A nanobody against a plastocyanin-like domain-containing protein

An arginine on a β-strand was the most distinctive residue of this site on the plastocyanin-like domain-containing protein from Galerina marginata. It offered a binder a positive charge, a long side chain to lie against and a backbone available for hydrogen bonds. All structures and binding effects described here were predicted by computation, and none was measured at the bench.

Target sequence: MPVRIRIHNASQGDIIQVRFSFRGHRETYSVYPGQTLQRVRVISGTWTTLSFKRRNYNWSSQRFFFTSDGQYINATNYA

Starting nanobody: QVQLQESGGGLVQAGGSLRLSCAASGRTFSINAMGWFRQAPGKEREFVAAIQLIDGITNYADSVKGRFTISRDNAKNTVYLQMNSLKPEDTAVYYCAAAVATRGGGDVDYWGQGTQVTVSS

With each chain numbered sequentially, rather than by an antibody scheme, that arginine was R63. The nanobody's CDR3 gathered around it, with D107 and D109 forming salt bridges. Framework residues F37 and F47 together covered target W47, F65 and T67, while CDR2 reached across target F64 toward I73, N77 and Y78. Each mutant was made from, and compared with, the best design so far, called the parent sequence. All edits were to the nanobody.

1. A101P, in CDR3, sent computed binding sharply down. The alanine had rested against target S61 and R63, whereas the mutant could not be placed reliably on the target. Proline restricts the backbone and removes its amide hydrogen, so it may have distorted the loop beside R63.

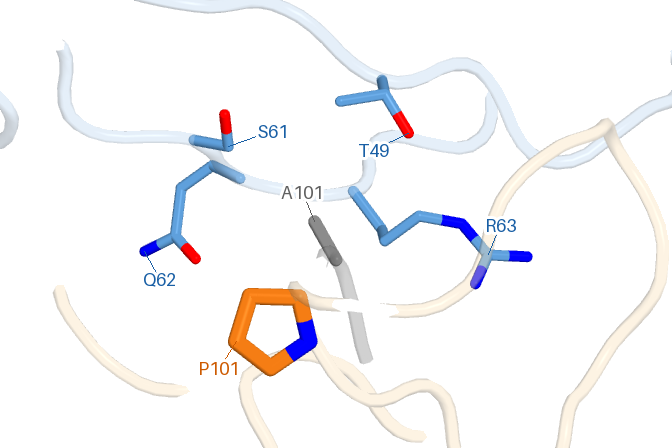
A101P beside target T49, S61, Q62 and R63, with the old side chain in gray, the new one in orange and target residues in blue. Dashes in these pictures mark polar contacts in a single prediction; some don't hold up in repeat predictions, and the text doesn't count them.

2. With N32R in CDR1, computed binding fell steeply. The asparagine had lain against target Q62 and R63, and no dependable complex emerged once it was replaced. A long, positive side chain was probably hard to accommodate so close to the target's own arginine.

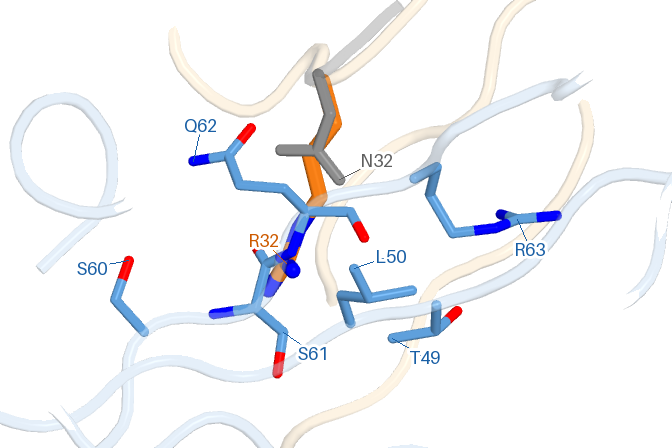
N32R laid onto the parent's pose, near target S61, Q62 and R63.

3. The CDR2 edit Q52D lowered computed binding greatly. Glutamine had hydrogen-bonded to the backbone of target R63 and touched F64; the mutant's position was uncertain. Aspartate is shorter and has no side-chain donor, and burying its charge beside an aromatic ring would likely be costly.

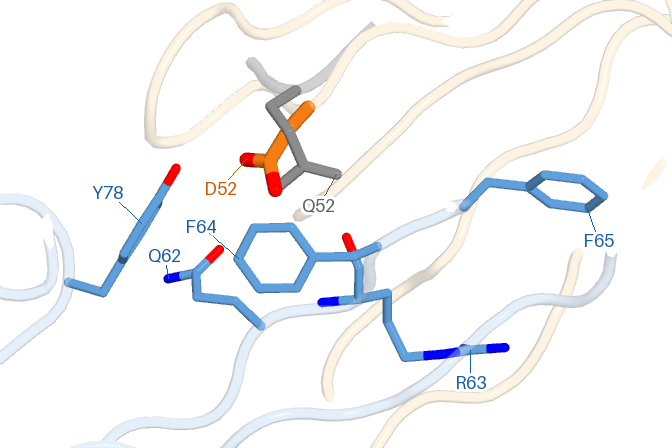
Q52D superimposed on the parent's pose, with target R63, F64 and Y78.

4. F29S, in CDR1, raised computed binding. Neither the phenylalanine nor the serine made a lasting contact with the target, so the contacts did not explain the gain. An effect on the shape of the loop was one possibility. S29 became part of the parent sequence.

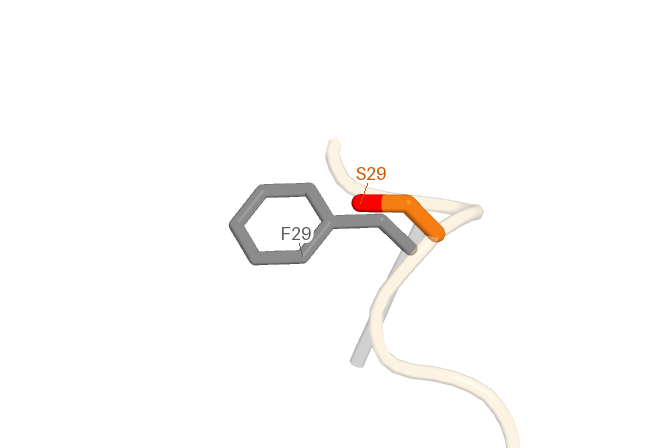
F29S, with no target residue close enough to be drawn.

5. After D107S in CDR3, computed binding went far down. Aspartate had hydrogen-bonded to target T49 and formed a salt bridge with R63, while serine merely leaned on R63. Nanobody I57 also lost touch with target I73, and nanobody V108 lost its backbone hydrogen bond to R63. Removing this polar anchor seemed to loosen the wider interface.

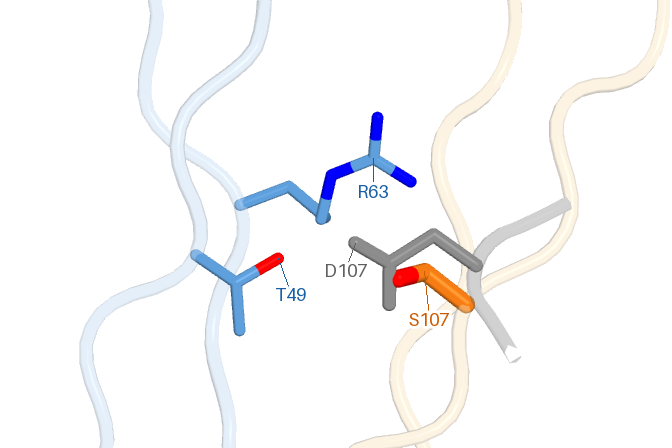
D107S next to target T49 and R63.

6. A99Y, near the start of CDR3, caused a large drop in computed binding. Alanine had fitted against target W47 and R63, but the tyrosine mutant found no convincing arrangement. A space that suited a methyl group probably had no room for a phenol ring.

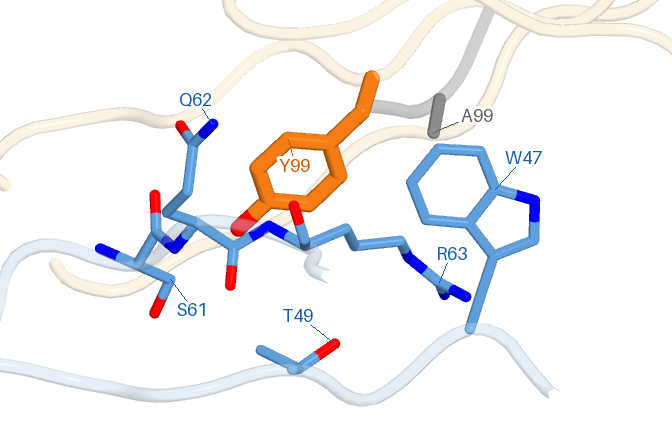
A99Y among target W47, T49, S61, Q62 and R63.

7. With I57L in CDR2, computed binding went up. Isoleucine had touched target I73, and leucine reached Q71 as well. The two are equal in size and both hydrophobic, so moving the branch farther from the backbone presumably improved the fit. L57 was carried forward alongside S29.

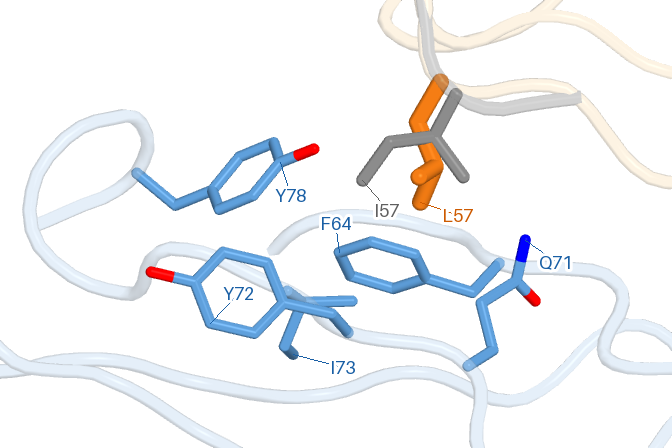
I57L near target F64, Q71, Y72, I73 and Y78.

8. V108E, in CDR3, left computed binding essentially unchanged. Both residues hydrogen-bonded to target R63 through their backbone, which may be why the side chain mattered little. The added acid formed no salt bridge, and the parent sequence kept its valine.

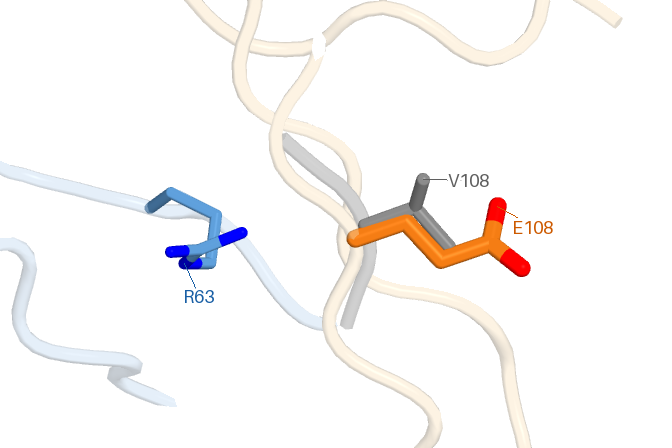
V108E alongside target R63.

9. The CDR3 edit D107Y cut computed binding severely. The aspartate's links to target T49 and R63 gave way to a complex too uncertain to interpret. Like serine, tyrosine lacked the negative charge, and its bulk may have added to the problem.

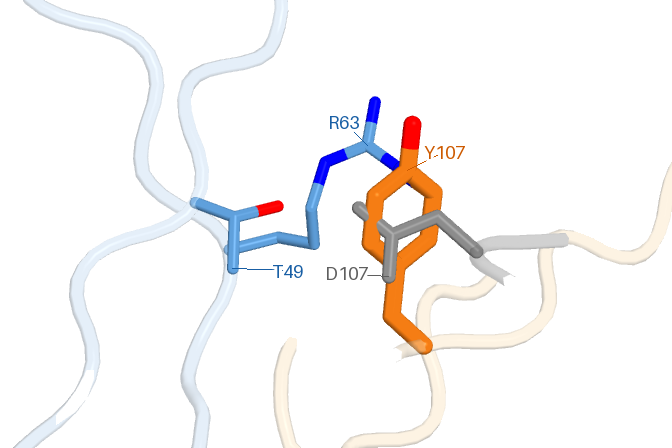
D107Y with target T49 and R63.

10. D55F, in CDR2, took computed binding a long way down. Aspartate had hydrogen-bonded to, and rested against, the target's helical residues N77 and Y78; phenylalanine only touched N77. Elsewhere, nanobody N32 gained a hydrogen bond to target Q62 and nanobody A50 met target W47, but the backbone bonds from nanobody Y60 and V108 to target T67 and R63 disappeared. Hydrophobic contact apparently could not replace the polar grip on the helix.

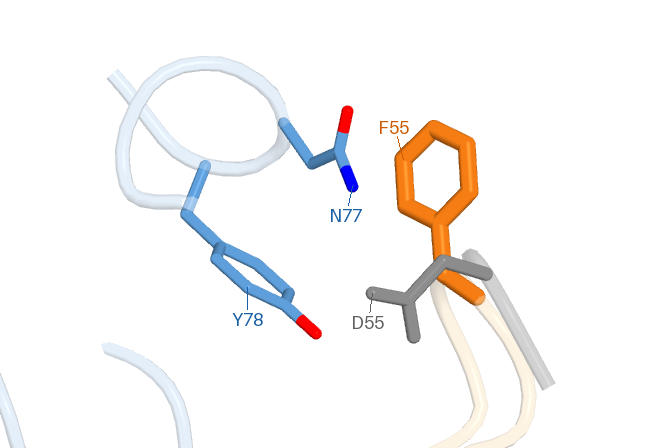
D55F beside target N77 and Y78.

11. With D107N in CDR3, computed binding dropped heavily. Asparagine preserved the hydrogen bond to target T49 and the packing against R63, losing only the salt bridge. Because it is nearly the same shape as aspartate, this was the clearest sign that the position depended on charge, consistent with the serine and tyrosine mutants.

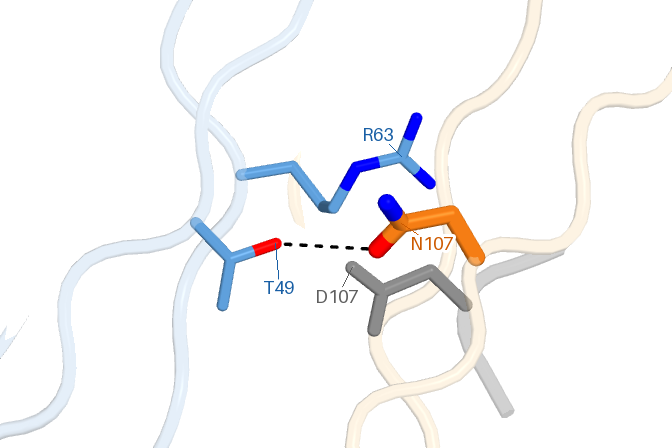
D107N near target T49 and R63.

12. Q52L, in CDR2, moved computed binding up. Leucine gave up glutamine's hydrogen bond to the backbone of target R63, but kept the contact with F64 and added Q62 and Y78. Nanobody N32 also gained hydrogen bonds to target Q62 and the backbone of S61. A compact hydrophobic side chain probably suited this aromatic patch and let CDR1 settle against the strand. L52 joined S29 and L57 in the parent sequence.

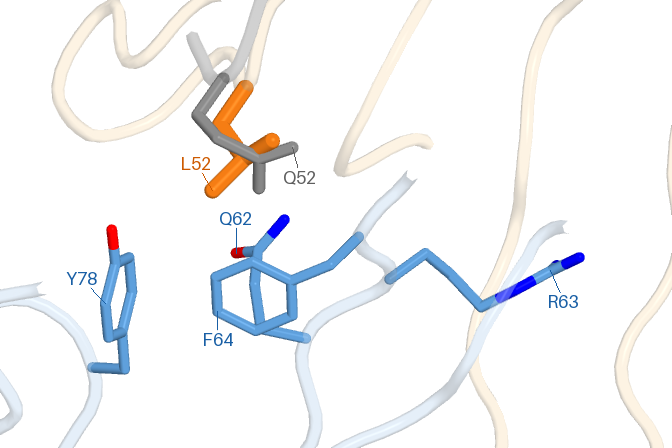
Q52L among target Q62, R63, F64 and Y78.

13. The CDR2 edit D55P brought computed binding down sharply. No trustworthy placement remained to compare with the aspartate's hold on target N77 and Y78. Proline's side chain could not supply those hydrogen bonds, and its ring may also have altered the turn.

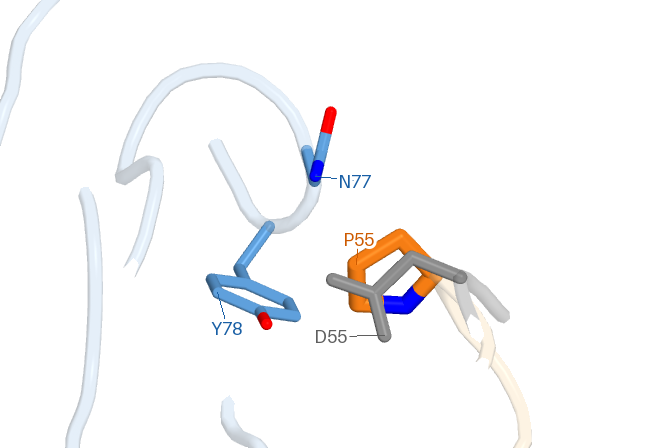
D55P overlaid on the parent's pose, beside target N77 and Y78.

14. D55S, at the same position, produced a steep fall in computed binding. The mutant had no well-defined position on the target. Serine can form hydrogen bonds, so polarity alone seemed insufficient: target N77 and Y78 probably called for aspartate's reach, its charge or both.

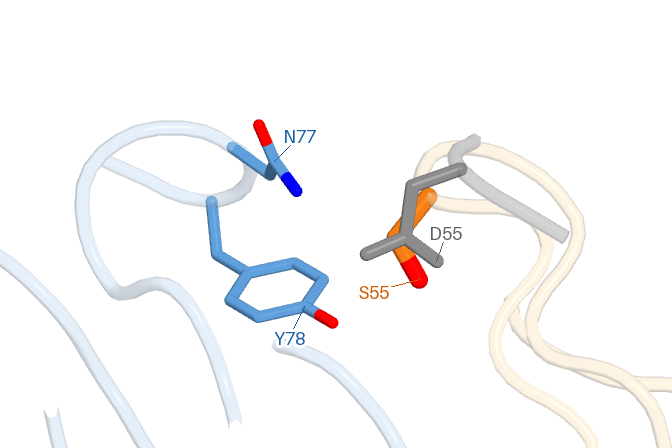
D55S laid onto the parent's pose, with target N77 and Y78.

15. After L57N in CDR2, computed binding was much lower. Leucine in this parent sequence sat against target I73, whereas asparagine only grazed Y78. Nanobody T58 lost its backbone hydrogen bond to target Q71, and nanobody N59 its packing against target F65. The hydrophobic contact may have been holding this whole stretch in place.

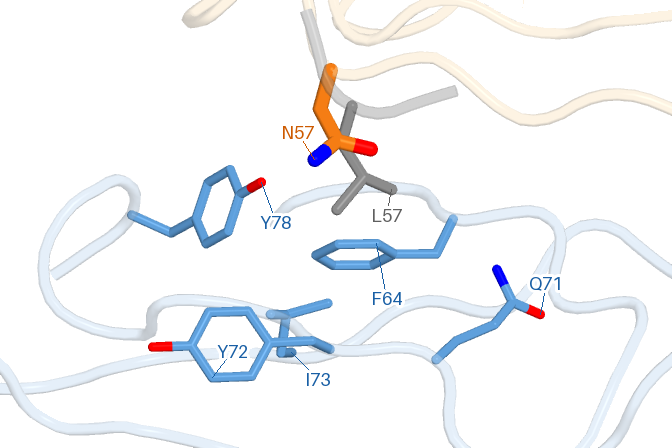
L57N with target Q71, I73 and Y78.

16. L52Y, in CDR2, drove computed binding far down. Tyrosine still touched target Q62 and F64, added R63 and hydrogen-bonded to the backbone of F65, but it lost Y78. The links from nanobody T58 to target Q71 and from nanobody N59 to target F65 suffered as they had with L57N. The larger ring likely displaced its neighbours, at a cost its new hydrogen bond could not repay.

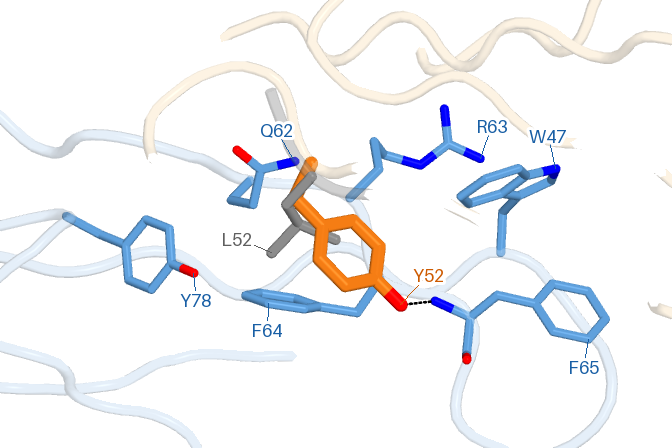
L52Y amid target Q62, R63, F64, F65 and Y78.

17. L57I restored the starting residue, and computed binding went down by a wide margin. Isoleucine now missed target I73 and only brushed Y78. Nanobody T58 lost its backbone bond to target Q71, while nanobody D55 and N59 stopped packing against target N77 and F65, respectively. Shape therefore seemed to matter as well as hydrophobicity. Isoleucine had reached I73 in the starting design, so its fit may have depended on the surrounding edits.

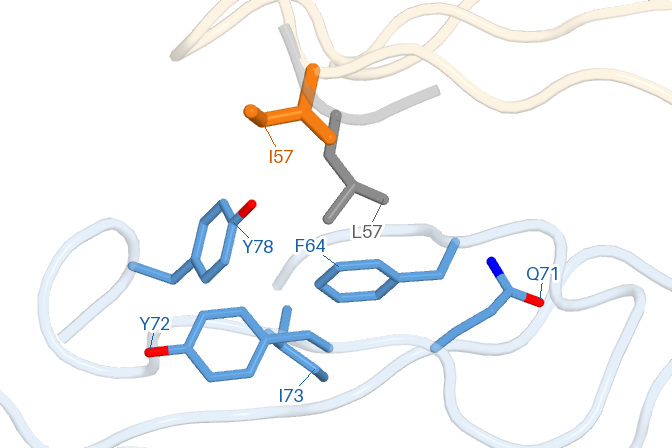
L57I near target F64, Q71, I73 and Y78.

18. With N32L in CDR1, computed binding went down. Leucine kept the backbone hydrogen bond to target Q62 and lay against Q62 and R63, but lacked asparagine's side-chain bonds to Q62 and the backbone of S61 and R63. Nanobody D107 gained a backbone bond to R63, and nanobody V108 a contact with target W47. Against that, nanobody N59 lost its bond to target T67, and nanobody A101 came away from S61 and R63. Leucine probably fitted the space without satisfying the strand's polar groups.

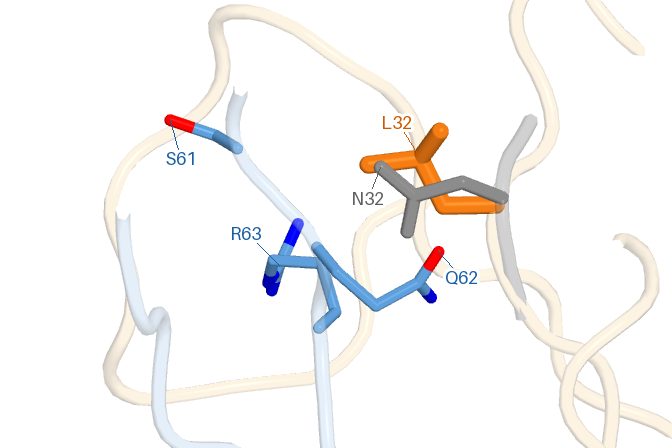
N32L beside target S61, Q62 and R63.

19. L57P, in CDR2, reduced computed binding drastically. Where leucine had met target I73, the proline mutant gave no reliable complex to inspect. Proline probably lacked the reach for that contact and may have strained the backbone leading into nanobody T58 and N59.

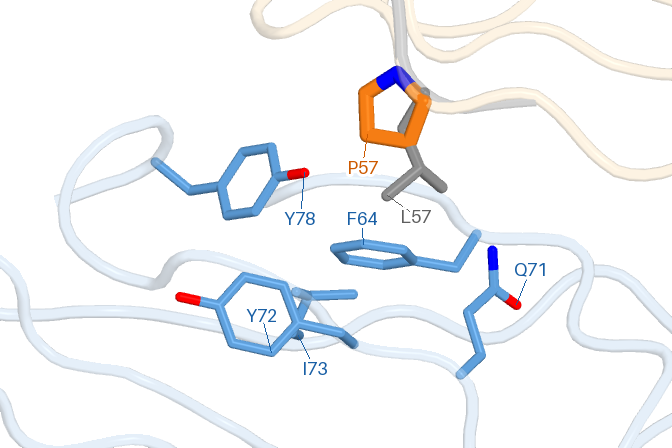
L57P superimposed on the parent's pose, near target Q71, I73 and Y78.

The best design was F29S+Q52L+I57L, the parent sequence from mutant 12 onward. Its computed binding was far above that of the starting nanobody, and its interface was predicted with confidence.

Final sequence: QVQLQESGGGLVQAGGSLRLSCAASGRTSSINAMGWFRQAPGKEREFVAAILLIDGLTNYADSVKGRFTISRDNAKNTVYLQMNSLKPEDTAVYYCAAAVATRGGGDVDYWGQGTQVTVSS

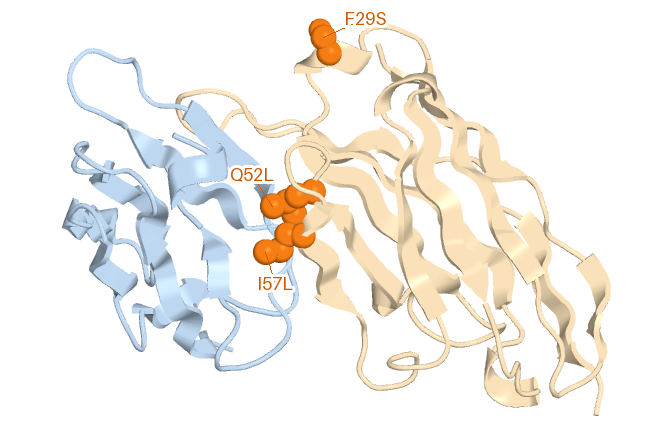
The whole final complex, with the target in pale blue, the nanobody in pale orange and the side chains that differ from the start as orange spheres.

Around target R63, the predictions favored negative charge and small neighbours. Nanobody D107 supplied a salt bridge that even asparagine could not replace, and D109, which was never edited, also paired with R63, but an extra acid at 108 added nothing. Alanine suited binder positions 99 and 101, and asparagine at 32 supplied hydrogen bonds along the target strand. Framework F37 and F47 covered the target's W47 and F65 patch, although their importance went untested.

In CDR2, the predictions favored leucine at 52 against target F64 and Y78, aspartate at 55 for target N77 and Y78, and leucine at 57 against target I73, with nanobody T58 and N59 seated alongside. Serine was preferred to phenylalanine at binder position 29 without any steady target contact. The changes to avoid, by these predictions, were replacing the aspartate at 55 or 107, putting tyrosine at 52 or 99, introducing proline at 55, 57 or 101, and placing arginine at 32 or aspartate at 52. Even swaps of similar size, such as leucine at 32 or isoleucine or asparagine at 57, lowered computed binding.